# Fitting an antibody Fv to an acidic, helical surface

How do you cover exposed hydrophobic side chains when carboxylates sit right beside them? Burying a nonpolar patch is generally favorable, while taking water away from an acid is costly unless the binder supplies a polar partner. That is the problem posed by this mostly helical site on a plasmid stabilisation system protein from Flavobacteriales.

Target sequence: MEVRWTEEAAKKLEDNLDFWIEKNKSNEYSLKIIQQVELVEKAISENPYFLANYIKSLNLYKRNFFNGKFSLLYEVIEEQGLIYIKLFRSNREKPID

Starting Fv: VH: QVQLQESGPGLVKPSETLSLTCTVSGFSGKWSLLHWVRQAPGKGLEWLGVIFLSGTAYYNTPFTSRLTISVDTSKNQFSLKLSSVTAADTAVYYCARVDANNDTHWGQGTLVTVSS VL: EIVLTQSPDFQSVTPKEKVTITCRASQSVENYLHWYQQKPDQSPKLLIKHASTLVSGIPSRFSGSGSGTDFTLTINSLEAEDAATYYCQQTGLNPETFGQGTKLEIK

Computed backbone of the complex, before any changes:
């Protein structure tokens, strides 16, 4: 299935990458985050339901990655063969539910 | 295959602005880092800076007042502008991209000569 | 800024011999040290990433070791095609820096 990102989700990821570069004065951790995002994006595109938790209140699937440090929340649109990434977050934030 | 190609004028007059473009083709990933590196004739490699697709750029300290790196995501183009050039800025200029496997892909480089 | 000092600056080597090039960082870069080969009129070519990881497609005669401040590139059995300039690069702290280079020639 095809994976797309909302502008808001992409912005959240970009802000996180910039935060770590400024904090560490190094690109290395942000590059690791990019690598993990590409891996999980590919896994979601191949099977969006595997290792994902459905969040009924949001009607979204949640997939943790990078040893549980981050999550993607996404909508599966089967009739269009599309997956929309609605949110990227650090799991150090408040629980969603 | 990701391909990188630098382009721009080969000759720039002293005190003017050197302007280069790096075009990235065959790219399928959304998230990448693009670096600019230069090499004066017969000399070593010098890192100039890096830019993210967000447009956030980080520069090597000697260049913070003269260097601007930017991106046009609609064209997959990255730009370098170096103002107030002198003969010391004569070099081969490279763009380079680090992929998700930590492999670095380099353009072929373009020689820029600063001369009257 | 992290200064990388390579040794030697130049070495003339007989084919099939073992070659060792060192890179010393002015402060720790952990394993964020990479090795490049550059032949005349060519772009740099990544050989080793993260101190010791051989890049796919690079001959197994190349190896890297070290961490922190002291790093080594080894060519176990030098071939004529290995005549080039070699650079170390650190990416552990911005600004990223390169060593001054080591030129290898064939005797």
């Amino acid at each position: 299935m095809e994976v797309r990102w909302t502008e808001e989700a992409a912005k959240k990821l970009e802000d996180n990458l910039d935060f770590w570069i400024e904090k560490n004065k190094s690109n290395e951790y942000s590059l690791k985050i990019i690598q993990q995002v590409e891996l999980v994006e590919k896994a979601i595109s191949e099977n969006p339901y595997f290792l994902a938790n459905y969040i009924k209140s949001l009607n979204l699937y949640k997939r943790n990655f990078f040893n549980g440090k981050f999550s993607l929340l996404y909508e599966v649109i089967e009739e269009q063969g599309l997956i929309y990434i609605k949110l990227f977050r650090s799991n150090r934030e408040k629980p969603i539910d | 295959q990701v391909q990188l190609q630098e382009s721009g004028p080969g000759l720039v007059k002293p005190s003017e602005t050197l302007s280069l473009t790096c075009t990235v083709s065959g790219f399928s990933g959304k998230w990448s880092l693009l670096h600019w590196v230069r090499q004066a004739p017969g000399k070593g490699l010098e890192w100039l800076g890096v830019i993210f697709l967000s447009g956030t750029a980080y520069y090597n300290t000697p260049f913070t007042s003269r260097l601007t790196i930017s991106v046009d995501t609609s064209k997959n183009q990255f730009s370098l502008k170096l103002s107030s050039v002198t003969a010391a800025d004569t070099a081969v200029y490279y763009c380079a991209r680090v992929d998700a496997n930590n492999d670095t892909h380099w353009g072929q480089g373009t020689l820029v000569t600063v001369s009257s | 800024e992290i200064v990388l000092t390579q040794s030697p600056d130049f070495q003339s080597v007989t084919p099939k011999e073992k070659v060792t090039i060192t890179c010393r960082a002015s402060q720790s870069v952990e394993n964020y040290l990479h090795w490049y080969q550059q032949k005349p009129d060519q772009s740099p070519k990544l050989l080793i990433k993260h101190a010791s990881t051989l890049v796919s497609g690079i001959p197994s005669r190349f190896s890297g070791s070290g961490s922190g401040t002291d790093f080594t590139l080894t060519i176990n059995s030098l071939e004529a095609e290995d005549a080039a300039t070699y650079y170390c690069q650190q990416t552990g702290l911005n600004p990223e820096t390169f060593g001054q280079g080591t030129k290898l020639e064939i005797k």

All structures here, and all judgments of whether a change helps, hurts or preserves binding, are computed rather than measured. H: and L: mark the binder's heavy and light chains, and target residues have no prefix. Numbering is sequential along each chain. Each step is made on, and compared with, the best design so far, called the reference.

## CDR-H1 and CDR-H2 against the target helices

Step 1 combines H:W31Y and H:Y58W, and the variant is predicted to perform on par with the reference. H:Y31 keeps the tryptophan's contacts with W5, L13 and I34, trading A10 for V37. H:W58 still rests on I21 and also reaches E22. Swapping one aromatic for another seems to preserve the packing, and the starting design remains the reference.

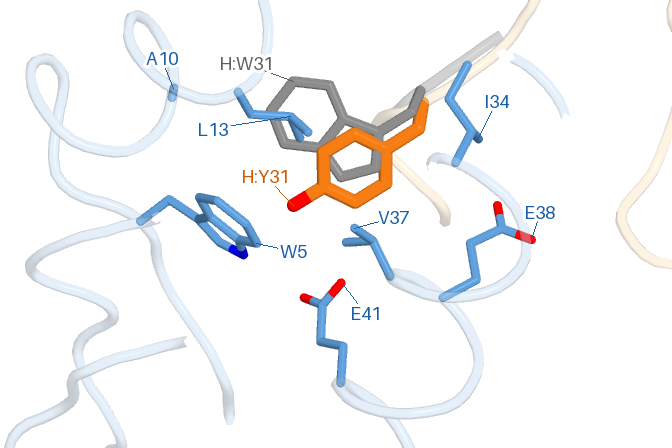
H:W31Y is shown with the old side chain in gray, the new one in orange, and target residues including W5, L13 and I34 in blue. In every panel, a dashed line is a polar contact in that particular model; only those that persist from model to model count as bonds in the text.

Step 2 is H:F52T, and predicted affinity turns out far higher. The phenyl ring lies against L17 and I21, whereas threonine hydrogen-bonds to D18, and nearby H:S54 now does so too. The likely lesson is that a small hydroxyl donor suits this carboxylate well enough to outweigh the lost hydrophobic contact. This replacement is carried forward.

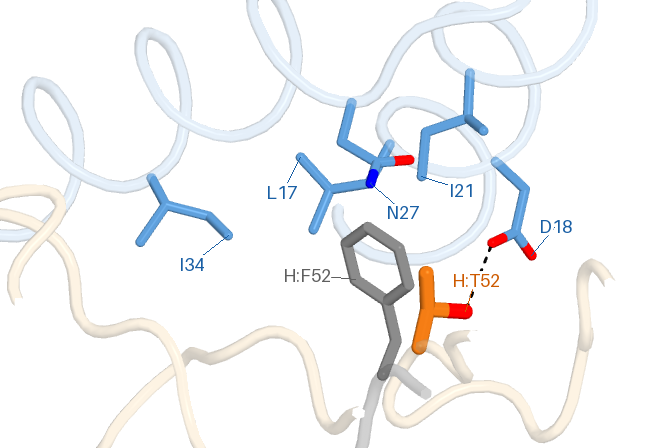
H:F52T is shown with target L17, D18 and I21.

## The CDR3 loops, from K25 to E38

Step 3 pairs L:T91R with L:E96S, and in a word, the prediction is worse. L:T91 hydrogen-bonds to E28 and L:E96 to N27. Both bonds disappear, and the arginine only grazes E28 despite its complementary charge. H:V98 also loses L31, while new contacts from H:W31 to L17 and H:N101 to Q35 apparently fail to compensate. Neither replacement is kept.

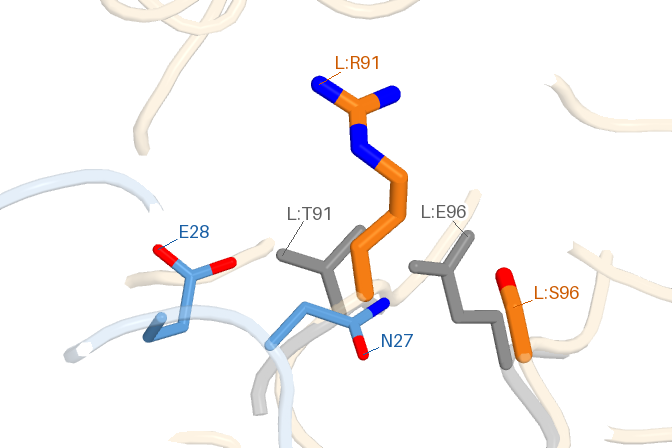
L:T91R and L:E96S appear beside target N27 and E28.

If you make H:S32Y and H:A100G, as step 4 does, predicted binding goes up sharply. Position H:32 hardly meets I34 with either side chain. H:A100 sits against I34, Q35 and E38, while glycine only skims that helix. Elsewhere, H:K30 gains a salt bridge to E41, H:N101 a hydrogen bond to Q35 and L:T91 a backbone hydrogen bond to S26, while L:Y32 loses its bond to K32.

Removing the methyl group may let CDR-H3 settle differently, or the tyrosine may support CDR-H1, but the direct contacts don't explain so large a gain. The pair enters the reference together.

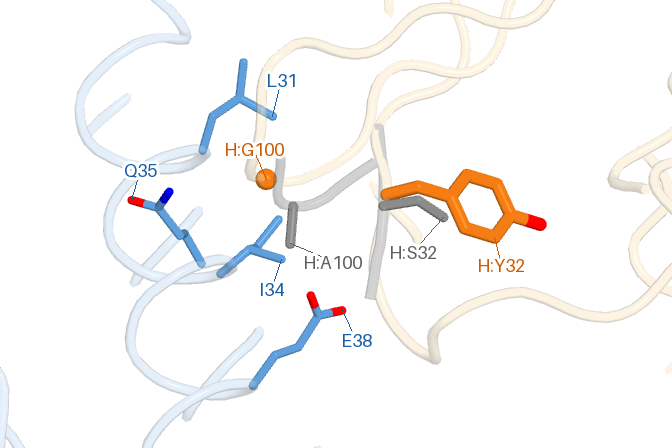
H:A100G and H:S32Y are drawn with target L31, I34, Q35 and E38.

In step 5, the H:G100A and L:N94F variant is predicted to perform worse than the reference. Alanine again meets I34, Q35 and E38. L:F94 spreads over I21, K25, S26 and N27 and keeps the backbone bond to K25, but lacks the asparagine's hydrogen bond to N27. H:T56 and H:Y58 lose contacts with D18, although H:Y58 gains E22 and L:H50 bonds to E28. Extra packing evidently guarantees nothing, and the pair is dropped.

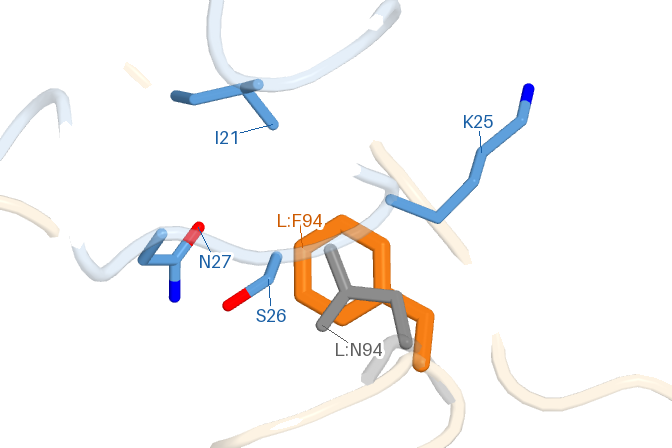
L:N94F is shown among target I21, K25, S26 and N27.

Step 6 brings H:N101Y and L:T91R, and computed affinity is essentially unchanged. Tyrosine replaces the hydrogen bond to Q35 with packing, and arginine gives up the threonine's bonds to S26 and E28. Since L:T91R is tolerated here, L:E96S becomes the likelier cause of the decline in step 3, though the backgrounds differ. The reference stands.

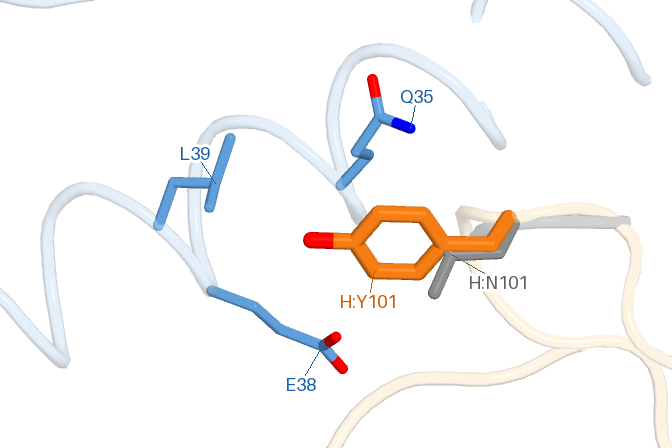
H:N101Y appears with target Q35, E38 and L39.

## Around E22 and the light-chain footprint

Step 7 joins H:Y58W to L:G92S, and my one-word summary of the prediction is better. H:Y58 touches I21 and hydrogen-bonds to the D18 backbone. Tryptophan covers both residues and bonds to E22, so its broad ring and NH donor plausibly suit this mixed surface. L:S92 keeps glycine's backbone bond to S26, while L:T91 loses its own.

Both replacements are carried forward. Neither is tested alone, and H:Y58W was also part of the neutral pair in step 1, so any benefit from it may depend on context.

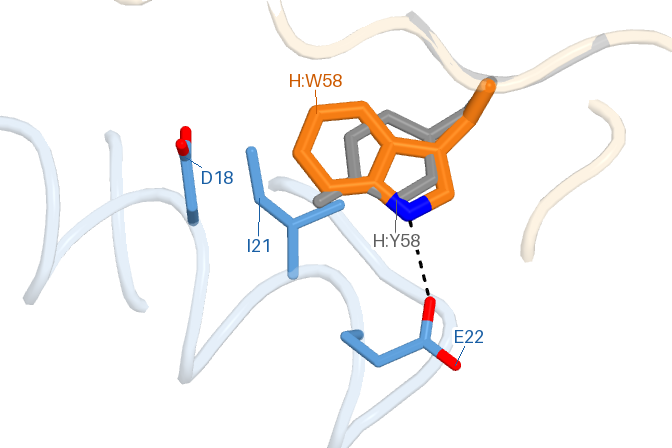
H:Y58W is shown beside target D18, I21 and E22.

Make L:H34N, as in step 8, and modelled binding stays put. The histidine only brushes E28, and asparagine has no lasting target contact. H:N102 and L:H50 pick up hydrogen bonds to E28 without evident benefit, so the reference keeps its histidine.

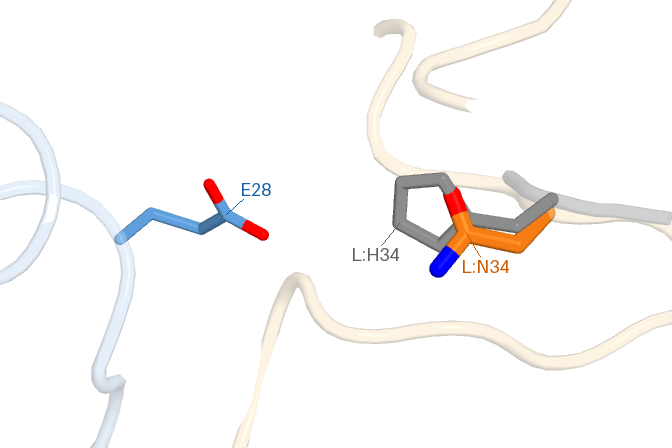
L:H34N is drawn with target E28.

The step 9 variant, L:Y32A with L:L93I, is expected to match the reference. Alanine still contacts E28, isoleucine loosens the leucine's contact with K25, and L:H50 bonds to E28. Neither original side chain looks essential, but the pair is not adopted.

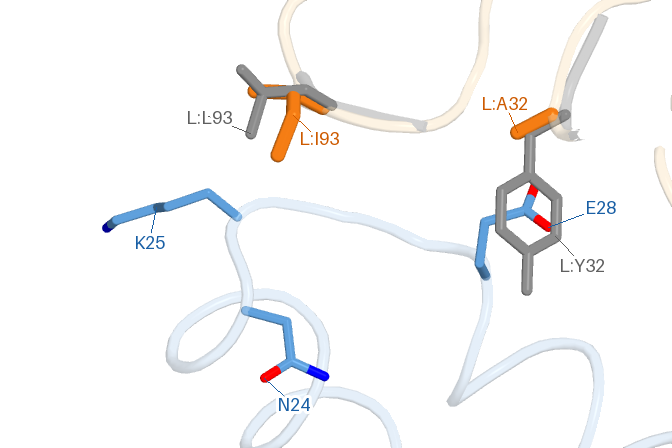
L:L93I and L:Y32A appear with target N24, K25 and E28.

## L31 and the K25–S26 loop

After H:V98K and L:N94L in step 10, predicted affinity comes out about the same. Lysine lies against L31 as valine does, presumably through its methylenes. L:L94 loses the hydrogen bond to N27 but retains both the packing and the backbone bond with K25. That suggests the asparagine's amide is dispensable, making its loss a weak explanation for step 5. The reference is unchanged.

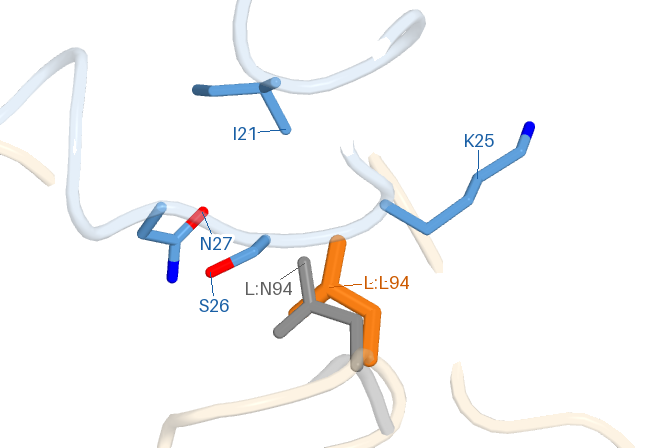
L:N94L is shown with target I21, K25, S26 and N27.

Step 11 is L:S92T, and the computed verdict is neutral. The hydrogen bond to S26 uses the binder's backbone and survives the added methyl group. Serine stays in the reference.

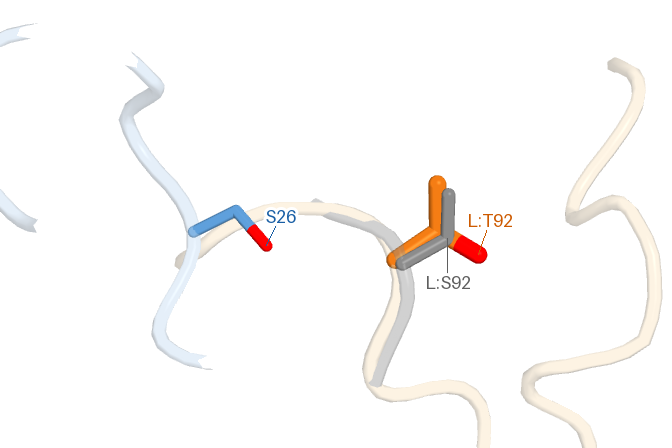
L:S92T is drawn next to target S26.

If you make H:V98Y, as in step 12, predicted binding goes down steeply. Tyrosine still contacts L31, while H:N101 loses its bond to Q35. That loss is tolerated in step 6, so the contacts alone don't explain the drop. Since flexible lysine is accepted here, my inference is that a wide, rigid ring fits poorly. Valine stays.

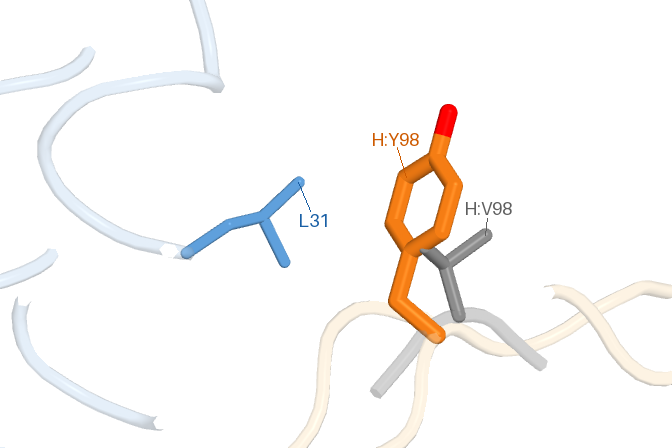
H:V98Y is shown with target L31.

## The W5 patch and the acidic surface

Step 13 combines H:W31I and H:T52R, and the variant is predicted to perform far worse than the reference. Tryptophan spans W5, A10, L13, E14 and I34, whereas isoleucine makes no stable contact, although H:Y32 and H:L33 take over part of the patch. Arginine exchanges threonine's hydrogen bond for salt bridges to D18 and E22 and lies across D18 and I21. H:W58 loses its packing on those same residues, and H:L33 loses N27.

Either the missing aromatic or crowding by arginine could be responsible. The new salt bridges do not rescue the pair, and it is discarded.

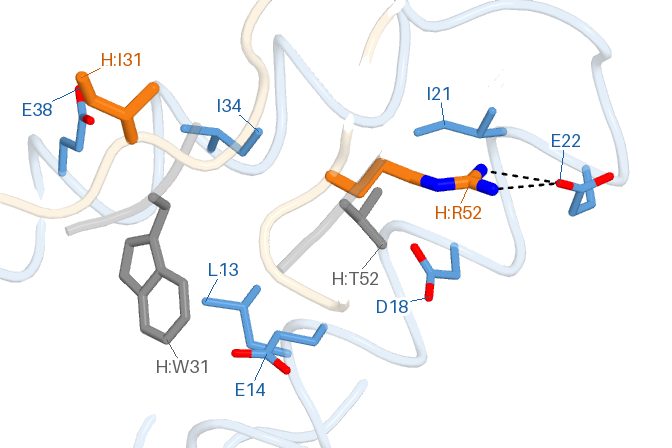
H:W31I and H:T52R appear with target residues including L13, D18, I21, E22 and I34.

With H:N102K in step 14, computed affinity turns out much the same. Asparagine only skirts E28 and L31, and lysine finds no steady partner. L:Y32 gains a bond to K32 as H:N101 loses its bond to Q35. The added charge appears to go unused and is not kept.

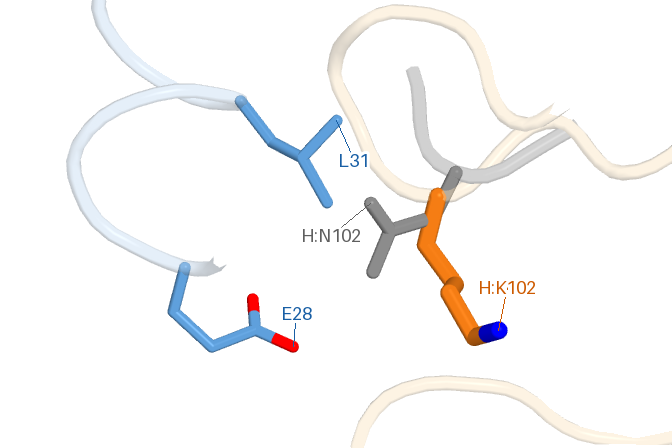
H:N102K is drawn with target E28 and L31.

Step 15 pairs H:T56K with L:S92G, and I'd sum up the prediction as neutral. Lysine stays against D18 without threonine's hydrogen bond. Glycine keeps the backbone bond to S26, L:T91 regains its own, and L:H50 bonds to E28. Tolerance of glycine hints that H:W58 matters more than L:S92 in step 7, though compensation is possible. The reference holds.

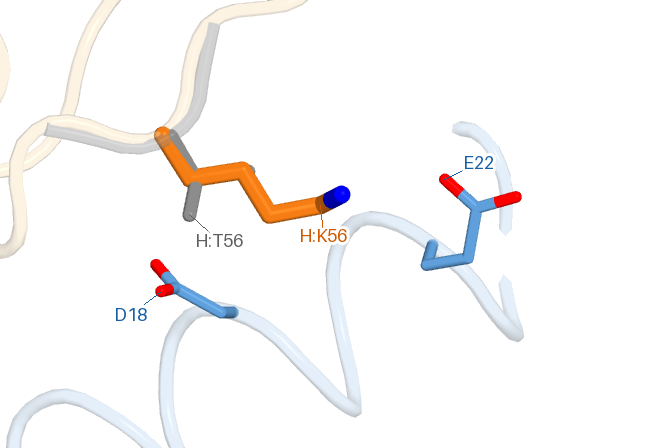
H:T56K is shown beside target D18 and E22.

Introduce L:H50K and L:S92H in step 16, and predicted binding stays level. The marginal contact between L:H50 and E28 fades with lysine, while L:H92 preserves the backbone bond to S26. H:N102 gains a bond to E28 and L:L93 leaves K25. Again a lysine forms no salt bridge, and neither replacement is retained.

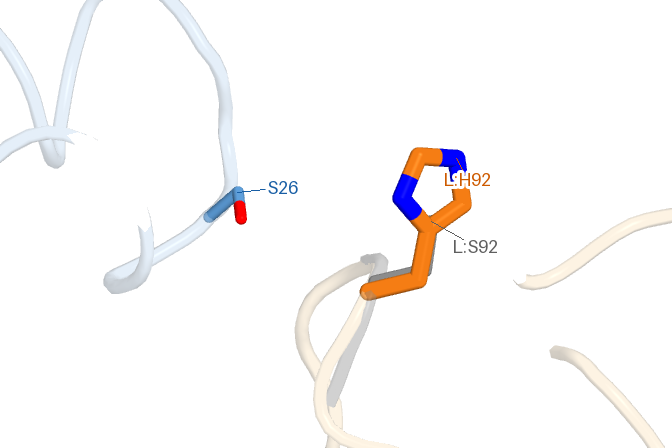
L:S92H appears next to target S26.

In step 17, the H:W31F and L:S92D variant is modelled as on par with the reference. Phenylalanine holds W5, A10, L13 and I34, exchanging E14 for V37, and aspartate keeps the backbone bond to S26. H:K30 adds packing against E41 and the H:L53 backbone bonds to E14, while H:N101 loses its bond to Q35. As in step 1, another aromatic seems able to cover the patch, and the reference is unchanged.

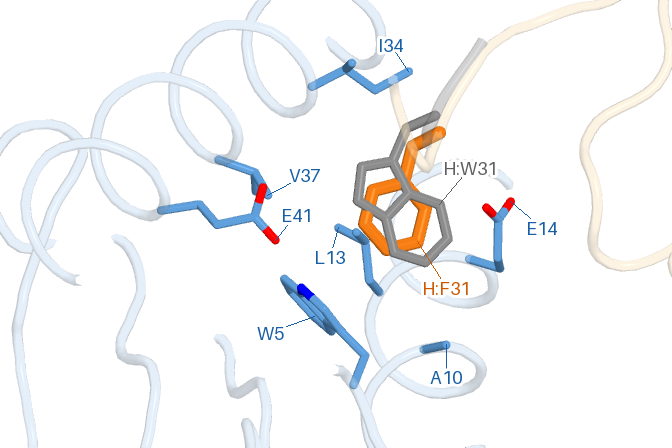
H:W31F is shown with target residues including W5, A10, L13, I34 and V37.

## The whole interface

The best design is the reference from step 7, carrying H:S32Y, H:F52T, H:Y58W, H:A100G and L:G92S. It is predicted to bind far better than the start, and its interface is modelled with confidence.

Final Fv: VH: QVQLQESGPGLVKPSETLSLTCTVSGFSGKWYLLHWVRQAPGKGLEWLGVITLSGTAWYNTPFTSRLTISVDTSKNQFSLKLSSVTAADTAVYYCARVDGNNDTHWGQGTLVTVSS VL: EIVLTQSPDFQSVTPKEKVTITCRASQSVENYLHWYQQKPDQSPKLLIKHASTLVSGIPSRFSGSGSGTDFTLTINSLEAEDAATYYCQQTSLNPETFGQGTKLEIK

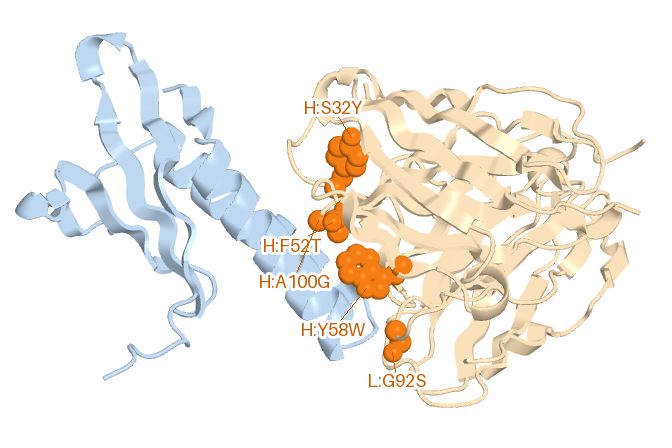
The final complex has the target in pale blue, the binder in pale orange, and side chains that differ from the start as orange spheres.

The predictions favor an aromatic at H:31 over W5, L13 and I34, with H:K30 alongside to meet E41. At D18 they favor a small hydroxyl donor at H:52, the clearest gain from a single replacement, supported by H:S54 and H:T56. The best models also place tryptophan at H:58 across I21 and E22, valine at H:98 against L31, and glycine at H:100 together with tyrosine at H:32.

On the light chain, the favored arrangement holds K25 and S26 through the backbones of L:94 and L:92, with considerable side-chain freedom at L:92. A polar partner for N27 at L:96 is probably worth keeping.

The predictions argue against a bulky ring at H:98, against combining a nonaromatic H:31 with a long H:52, and against pairing alanine at H:100 with phenylalanine at L:94. They also give no reason to add positive charge just because the site is acidic, since no variant with a new lysine or arginine improves predicted binding.